# Design review: a minibinder against a Rab protein

The target was a metazoan Ras-related Rab protein, from a family of small GTPases that regulate membrane traffic. The site lay mainly across its β-strands, where exposed aromatic and aliphatic side chains adjoined polar ones.

Target sequence: MATTYNDDVSTKETSVRNSNTVKEHLYKVLVIGEFGVGKTSIIRRYTEGYFSPNYKLTIGVDFALKSIEWSPSTKVNLQLWDIAGHERFGHMTRVYYKYAIAAIIVFDLSRPATFDSVLKWLEDVNSKVMLSNEQPVPVLLLANKCDIEDSSYEADKLNSFCRDKKFIGWFPTSAKTNQNVDEAMNFLIEHILSLPSGAQQPSEHMSVAHSETNGSGDFDGIEEKDKNTGCCS

Starting binder, 79 residues: MSRRRRRLSRREVAEALERIAEYLREGRYSDAHRELREAMARMSPVMRRTVVARVLLAAPPTPEEQADRLEELVRELNQ

The predicted pose of the binder on its target:
């Protein structure tokens, strides 16, 4: 990294020319998907400080904090929000999605039915949160449990799907073997850091298009696909 | 977690939140996160829910807004 401490000299805070020249970012990122796809396992593998699962029982969501030394001059601080399956697609997801800069949608490669909900999750996110420039937040797709053979067999389909639906990309991941977890997260962070400066802040106002009503029955489709979620668990 | 650590008193919670707000205003977000993790492990379930709802979920993740919300909570705890 050819980063220089001169970048911080232009910030108006003269005290930061010393050890305080490191720029820190603070980002909220959603992690969503059907029950049993391995969301929590991915987050625990990636972070060293997953907050107790008791938070899901008390407030409907768990989260983890990850601090990353991105470069000598840049730290990235992620708040990863793992939304409990019992809270999916309710009106509470608007509360949980608020101010997210990005989302990660996870499905299970060994259970194709978990892929059937990916579009509904994407539509749910896009209807409830956007960047301050009114563009959708970046969404990354994780094809989890890739330690099961044959993941490369579907790569062309996933490439086309992500291109057509405007995901920023996809990765096969395994929390068990730690395959691609760091790489996927680094890809997402690089994308967030590359957003135009006016777009790096989420906007609460842009999560509503006046006629938006979660569960209104317009092309919502969420209730028809909820049978594939962990309602049986 | 079956830890025998003492839950923070109301005053100790306020002091921790105040330090976290100061870290945020100084741009020391990794220090703020470390303090938040430690404090939340020793908060009551009601207090943890309040911090998550009012500071982390409701505010944009700008350091100034989160610090403002923490300071509001500190004032309420000191009443």
């Amino acid at each position: 990294m050819a980063t220089t401490y001169n970048d911080d000299v232009s910030t108006k805070e003269t005290s930061v020319r010393n050890s305080n020249t490191v720029k820190e970012h603070l980002y909220k990122v959603l992690v969503i998907g059907e029950f049993g796809v391995g969301k929590t396992s991915i987050i625990r593998r990636y972070t060293e400080g997953y907050f107790s699962p008791n938070y899901k029982l008390t407030i409907g969501v768990d989260f983890a904090l990850k601090s990353i030394e991105w470069s000598p001059s840049t730290k990235v601080n992620l708040q990863l929000w793992d939304i409990a399956g019992h809270e999916r697609f309710g009106h509470m997801t608007r509360v949980y999605y608020k101010y997210a800069i990005a989302a990660i949608i996870v499905f299970d490669l060994s259970r194709p039915a978990t892929f059937d909900s990916v579009l509904k999750w994407l539509e749910d996110v896009n209807s409830k949160v956007m960047l301050s420039n009114e563009q959708p937040v970046p969404v990354l797709l994780l094809a989890n449990k890739c330690d099961i053979e044959d993941s490369s067999y579907e790569a062309d389909k996933l490439n086309s799907f992500c291109r057509d639906k405007k995901f920023i990309g996809w990765f096969p991941t395994s929390a068990k073997t730690n395959q691609n977890v760091d790489e996927a997260m680094n890809f997402l962070i690089e994308h967030i850091l590359s957003l135009p400066s006016g777009a790096q802040q989420p906007s609460e106002h842009m999560s509503v298009a006046h006629s938006e009503t979660n569960g209104s029955g317009d092309f919502d489709g969420i209730e028809e696909k909820d049978k594939n979620t962990g309602c049986c668990s | 977690m079956s830890r025998r650590r003492r839950r923070l008193s109301r005053r100790e919670v306020a002091e921790a939140l105040e330090r976290i707000a100061e870290y945020l205003r100084e741009g020391r977000y990794s220090d703020a996160h470390r303090e938040l993790r430690e404090a939340m492990a020793r908060m009551s379930p009601v207090m943890r829910r309040t911090v998550v709802a009012r500071v982390l979920l409701a505010a944009p993740p700008t350091p100034e807004e989160q610090a403002d919300r923490l300071e509001e909570l500190v004032r309420e705890l000191n009443q």

Initially, the binder's helix 2 lay against target Glu24, Leu26, Leu65 and Asn77, helix 3 covered target Phe63 and Trp81, and the following loop reached target Tyr99. All structures and effects on binding came from computation rather than experiment. Each candidate carried substitutions in the baseline, the best binder up to that point.

## The contact helices and adjoining loop

Candidate 1 combined Y29R with R37K and ranked far worse than the start. Binder Tyr29 had rested against target Glu24, His25, Leu26 and Asn77, and binder Arg37 against target Phe51. The variant could not be placed reliably, so its contacts were unknown.

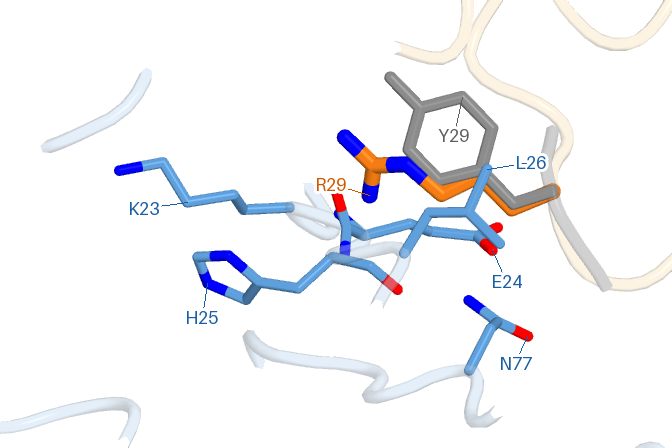
Y29R overlaid on the earlier pose, with the old side chain gray, the new one orange, and target residues including Glu24, Leu26 and Asn77 blue. Only one of the repeated predictions is pictured each time, with dashes for its possible hydrogen bonds; a bond that most other predictions lack is treated as absent in the text.

With R37K and P60G, candidate 2 ranked better and became the baseline. In a shifted pose, binder Lys37 kept target Phe51 and traded a hydrogen bond to the target's Leu65 backbone for a salt bridge with its Glu48. Binder Gly60 only grazed target Tyr99, where proline had packed. The charge pair or a freer loop may have helped, and Y29R now looked the likelier problem in candidate 1.

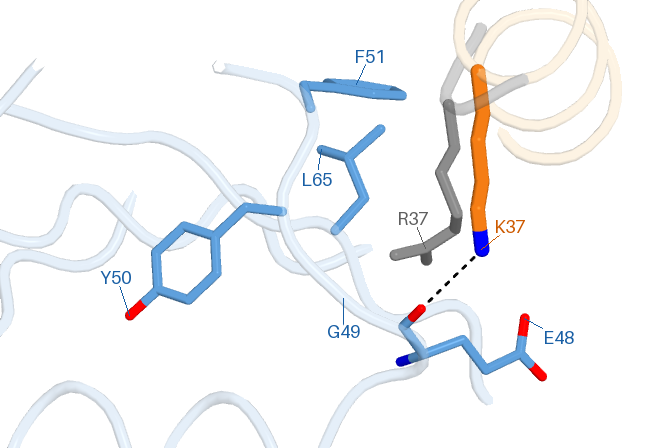
R37K beside target Glu48, Phe51 and Leu65.

Candidate 3 introduced Y29I and L56F, and predicted affinity rose sharply, so both were carried forward. As the pose adjusted, binder Ile29 lost target His25 but kept Glu24, Leu26 and Asn77. Binder Phe56 reached target Phe63 and Trp81, whereas the baseline's leucine met only Phe63. A compact hydrophobe at 29 and a ring among aromatics at 56 were both plausible gains, though neither was tested alone.

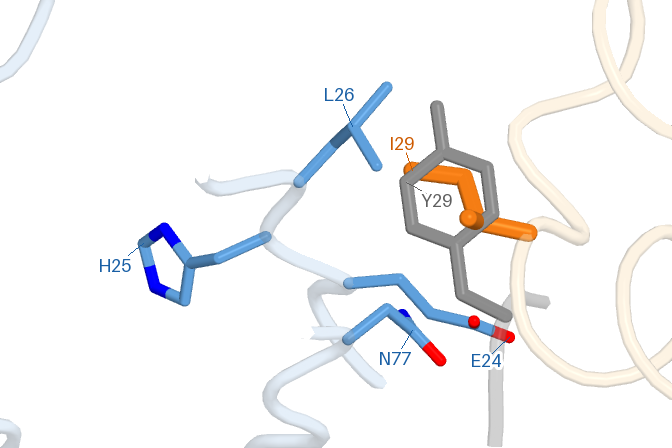
Y29I beside target Glu24, His25, Leu26 and Asn77.

R48M and L57Y put candidate 4 below the new baseline. Binder Leu57 had touched target Trp81, Val95 and Tyr96; tyrosine retained only Val95, perhaps because its ring fitted poorly. Binder Met48 also made less contact with target Tyr55 than arginine had.

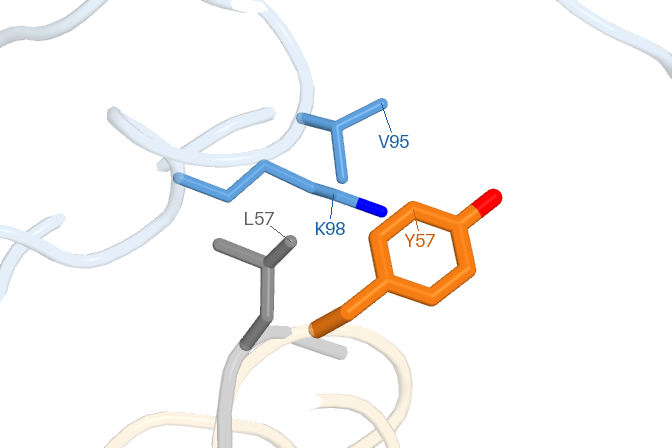
L57Y near target Val95 and Lys98, with the old binder overlaid on the new pose.

Candidate 5, carrying M40H and F56Y, ranked worse. Binder residue 40 left target Phe51 to hydrogen-bond with Tyr50, while binder Tyr56 stayed on target Phe63 and Trp81. Both substitutions added polarity at hydrophobic contacts, which may have cost more than the new bond returned.

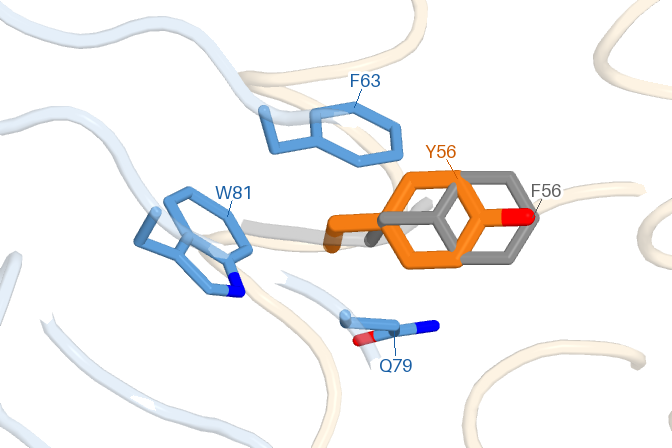
F56Y with target Phe63, Gln79 and Trp81.

Candidate 6 paired R49L with L57Q and scored far below the baseline. Binder Leu49 kept target Tyr55, adding a backbone hydrogen bond to it and contact with target Ile59. However, binder Gln57 lost target Val95, and binder Val52 lost target Trp81. Placing a polar amide against target Trp81 and Tyr96 may have outweighed the gains.

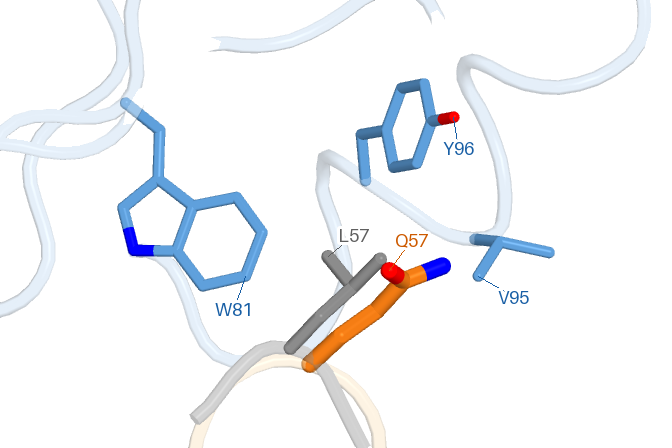
L57Q with target Trp81, Val95 and Tyr96.

After H33R and L36F in candidate 7, predicted affinity fell steeply. Binder His33 and Leu36 had both leaned on target Leu65. Enlarging them together may have crowded that surface, but no dependable pose emerged to confirm it.

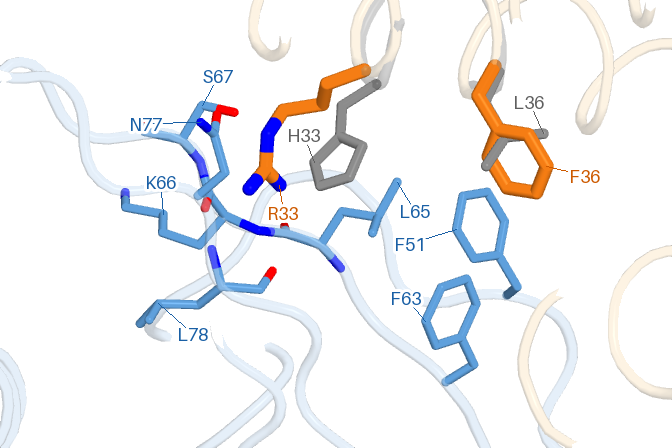
H33R and L36F overlaid on the earlier pose, near target Phe63, Leu65 and Asn77.

Candidate 8, with A59G and P63I, ranked worse. Binder Gly59 lost alanine's faint contact with target Tyr99, and binder Ile63 merely brushed target Leu26, where proline had packed. The pose moved, taking binder Lys37 and Met40 off target Phe51. Both substitutions could have loosened the turn into helix 4.

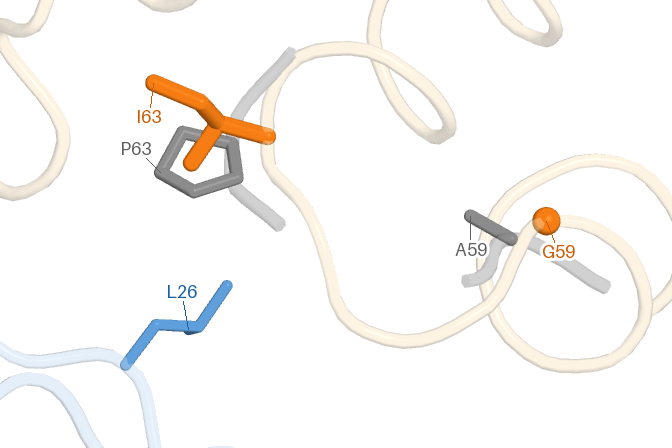
P63I and A59G with target Leu26.

## The rim of the interface

K37Y and A53R left candidate 9 about level with the baseline, and neither was kept. In a shifted pose, binder Tyr37 held target Phe51 but lost Leu65, while binder Arg53 skimmed target Thr58, where alanine had lacked a partner. Binder His33 gained a hydrogen bond to target Gln79, possibly offsetting the loss.

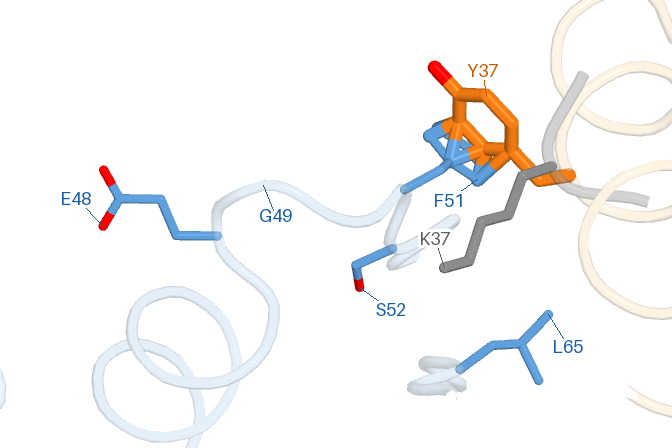
K37Y near target Glu48, Phe51 and Leu65.

Candidate 10 carried R28Y and T50A; predicted affinity was essentially unchanged, and the baseline stood. Before and after, binder residue 28 only grazed target Glu24 and binder residue 50 had no stable partner, consistent with tolerant peripheral positions.

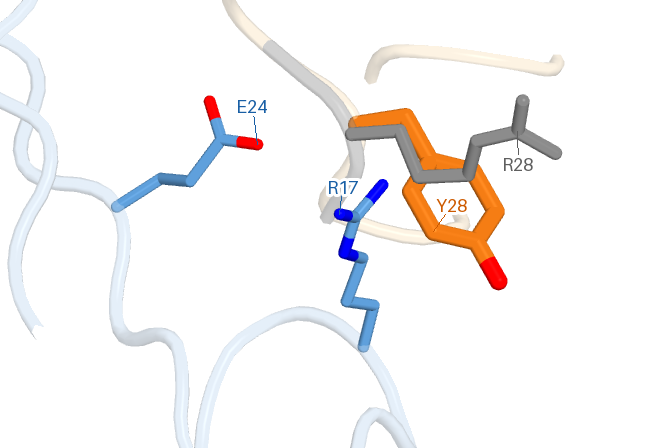
R28Y near target Arg17 and Glu24.

With R54Y and R69V, candidate 11 ranked far worse. Neither position steadily touched the target in either design. Binder Lys37 lost target Leu65 and binder Val52 lost target Trp81, but the contacts did not readily explain so large a drop.

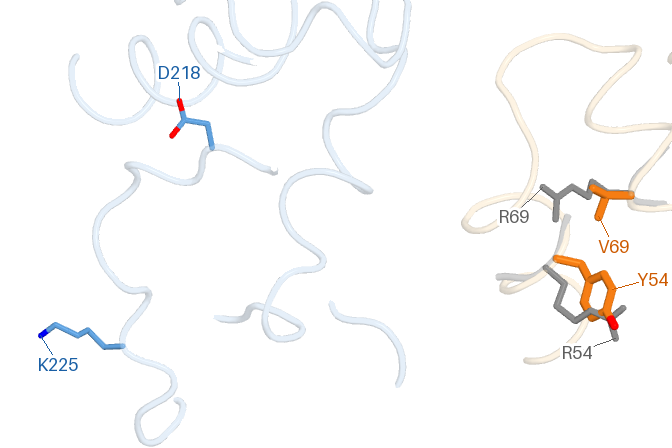
R54Y and R69V with target Asp218 and Lys225.

## Around target Glu24 and Leu26

Candidate 12 combined S30V with K37I and scored far below the baseline. Binder Ser30 had hydrogen-bonded to target Glu24 and Lys75, which valine's side chain could not do, and binder Lys37 had lain against target Phe51 and Leu65. The β-branched replacements might also have destabilized helix 2, although the complex was too uncertain to interpret.

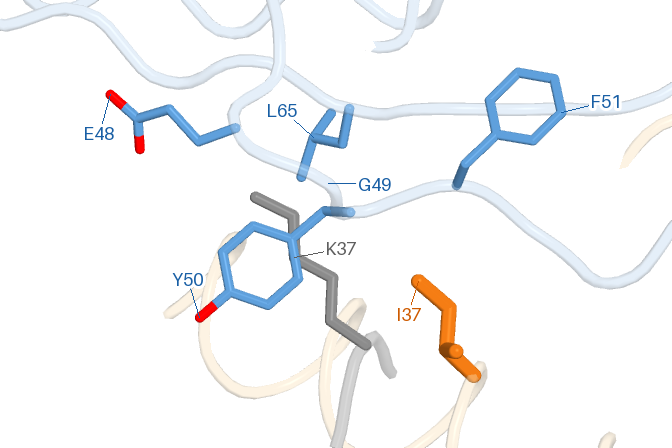
K37I overlaid on the earlier pose, near target Glu48, Phe51 and Leu65.

I29Q and S30T, in candidate 13, brought a large fall in predicted affinity. Binder Gln29 kept the backbone hydrogen bond to target Glu24 but none of isoleucine's packing, and the pose shifted. Binder Thr30 still hydrogen-bonded to target Glu24 and Asn77, though no longer to Lys75. Lost hydrophobic contact at 29 was a plausible cause, without clearing threonine.

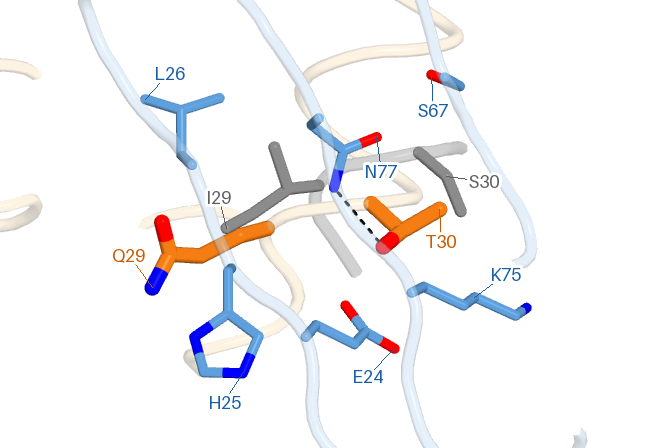
S30T and I29Q with target Glu24, Leu26, Lys75 and Asn77.

Candidate 14 introduced A59M and G60F and ranked far worse. Both original residues had only brushed target Tyr99. Binder Met59 found no partner, whereas Phe60 met target Leu26, Lys28, Gln79 and Tyr99. Yet the binder shifted, and its Val52 and Phe56 left target Trp81, suggesting that the loop gained contact at the expense of more valuable packing.

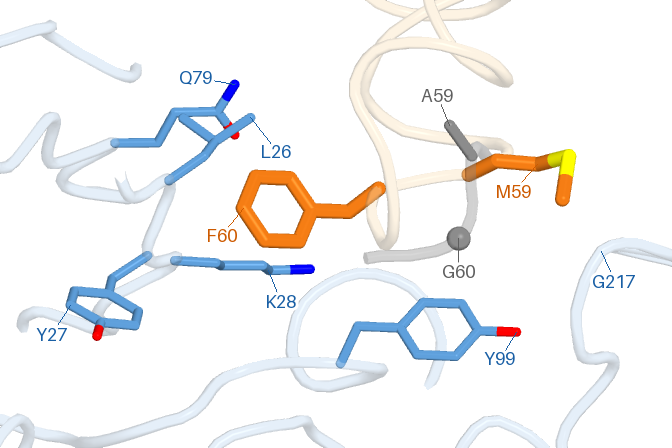
G60F and A59M near target Leu26, Lys28, Gln79 and Tyr99.

For candidate 15, with I29R and P63V, predicted affinity fell sharply. Binder Ile29 and Pro63 had both covered target Leu26, and the variant had no trustworthy placement. Together with candidate 1, this suggested that a long, charged side chain at 29 suited that surface poorly.

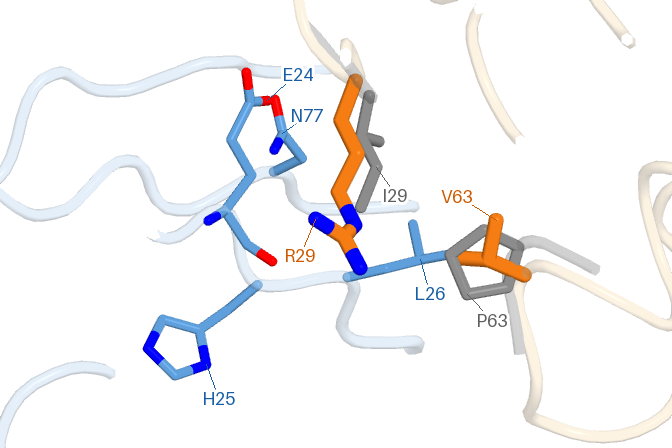
I29R and P63V overlaid on the earlier pose, near target Glu24, Leu26 and Asn77.

## Around target Gln79 and Trp81

Candidate 16, carrying L57G and L73F, scored above the baseline and replaced it. Binder Gly57 only skimmed target Trp81, Val95 and Tyr96, where leucine had packed, and binder residue 73 made no steady contact either way. The pose shifted, letting binder His33 pack against target Gln79 and hydrogen-bond to it. Removing bulk may have allowed this reseating, but the same bond had appeared in candidates 9 and 10 without a gain, and Phe73 could have acted within the binder.

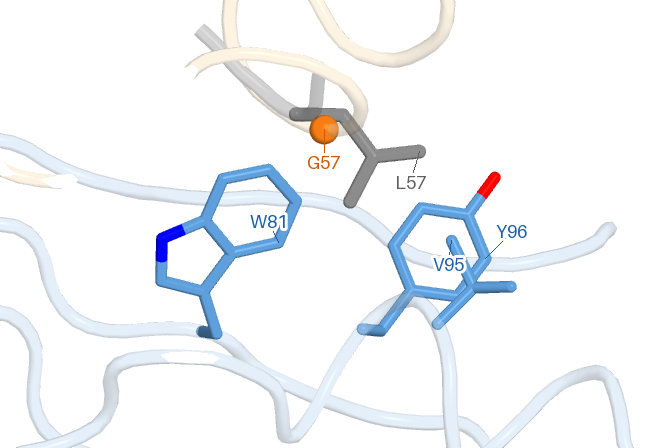
L57G with target Trp81, Val95 and Tyr96.

With H33V and T62I, candidate 17 ranked worse than that baseline. Binder Val33 kept target Leu65 and Asn77 but lost Gln79, having no polar group to offer it. Binder residue 62 moved from the edge of target Leu26 onto Pro202, and the shifted pose cost binder Ser30 its backbone hydrogen bond to target Asn77. These polar losses may explain the decline.

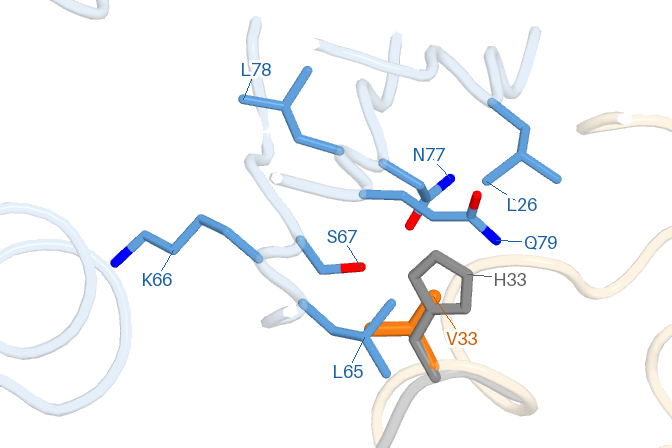
H33V with target Leu65, Asn77 and Gln79.

## The interface as a whole

Candidate 16 was the best design and ranked far better than the start, with a confidently predicted interface. It carried Y29I, R37K, L56F, L57G, P60G and L73F.

Final sequence: MSRRRRRLSRREVAEALERIAEYLREGRISDAHRELKEAMARMSPVMRRTVVARVFGAAGPTPEEQADRLEEFVRELNQ

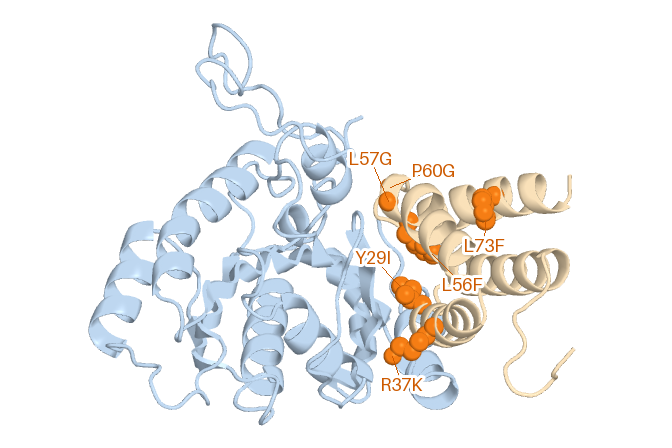
The final complex, with the target pale blue, the binder pale orange and side chains that differ from the start as orange spheres.

Because substitutions came in pairs, preferences at single positions remained inferences. On binder helix 2, the predictions favored a compact hydrophobe at 29 against target Leu26, a small hydroxyl at 30 for target Glu24 and Lys75, and histidine at 33 reaching target Gln79. Binder Leu36 and Met40 supplied nonpolar cover for target Leu65 and Phe63. Binder Lys37 ended up bonded to the target backbone at Thr47 and Leu65, although tyrosine had appeared tolerable there.

Further along the binder, the predictions favored Val52 and an aromatic Phe56 against target Phe63 and Trp81, glycine at 57 and 60, and Pro63 against target Leu26. They disfavored arginine or glutamine at 29, joint enlargement of 33 and 36, added polarity on the target's aromatic patch, and loop bulk that drew helix 3 away from target Trp81.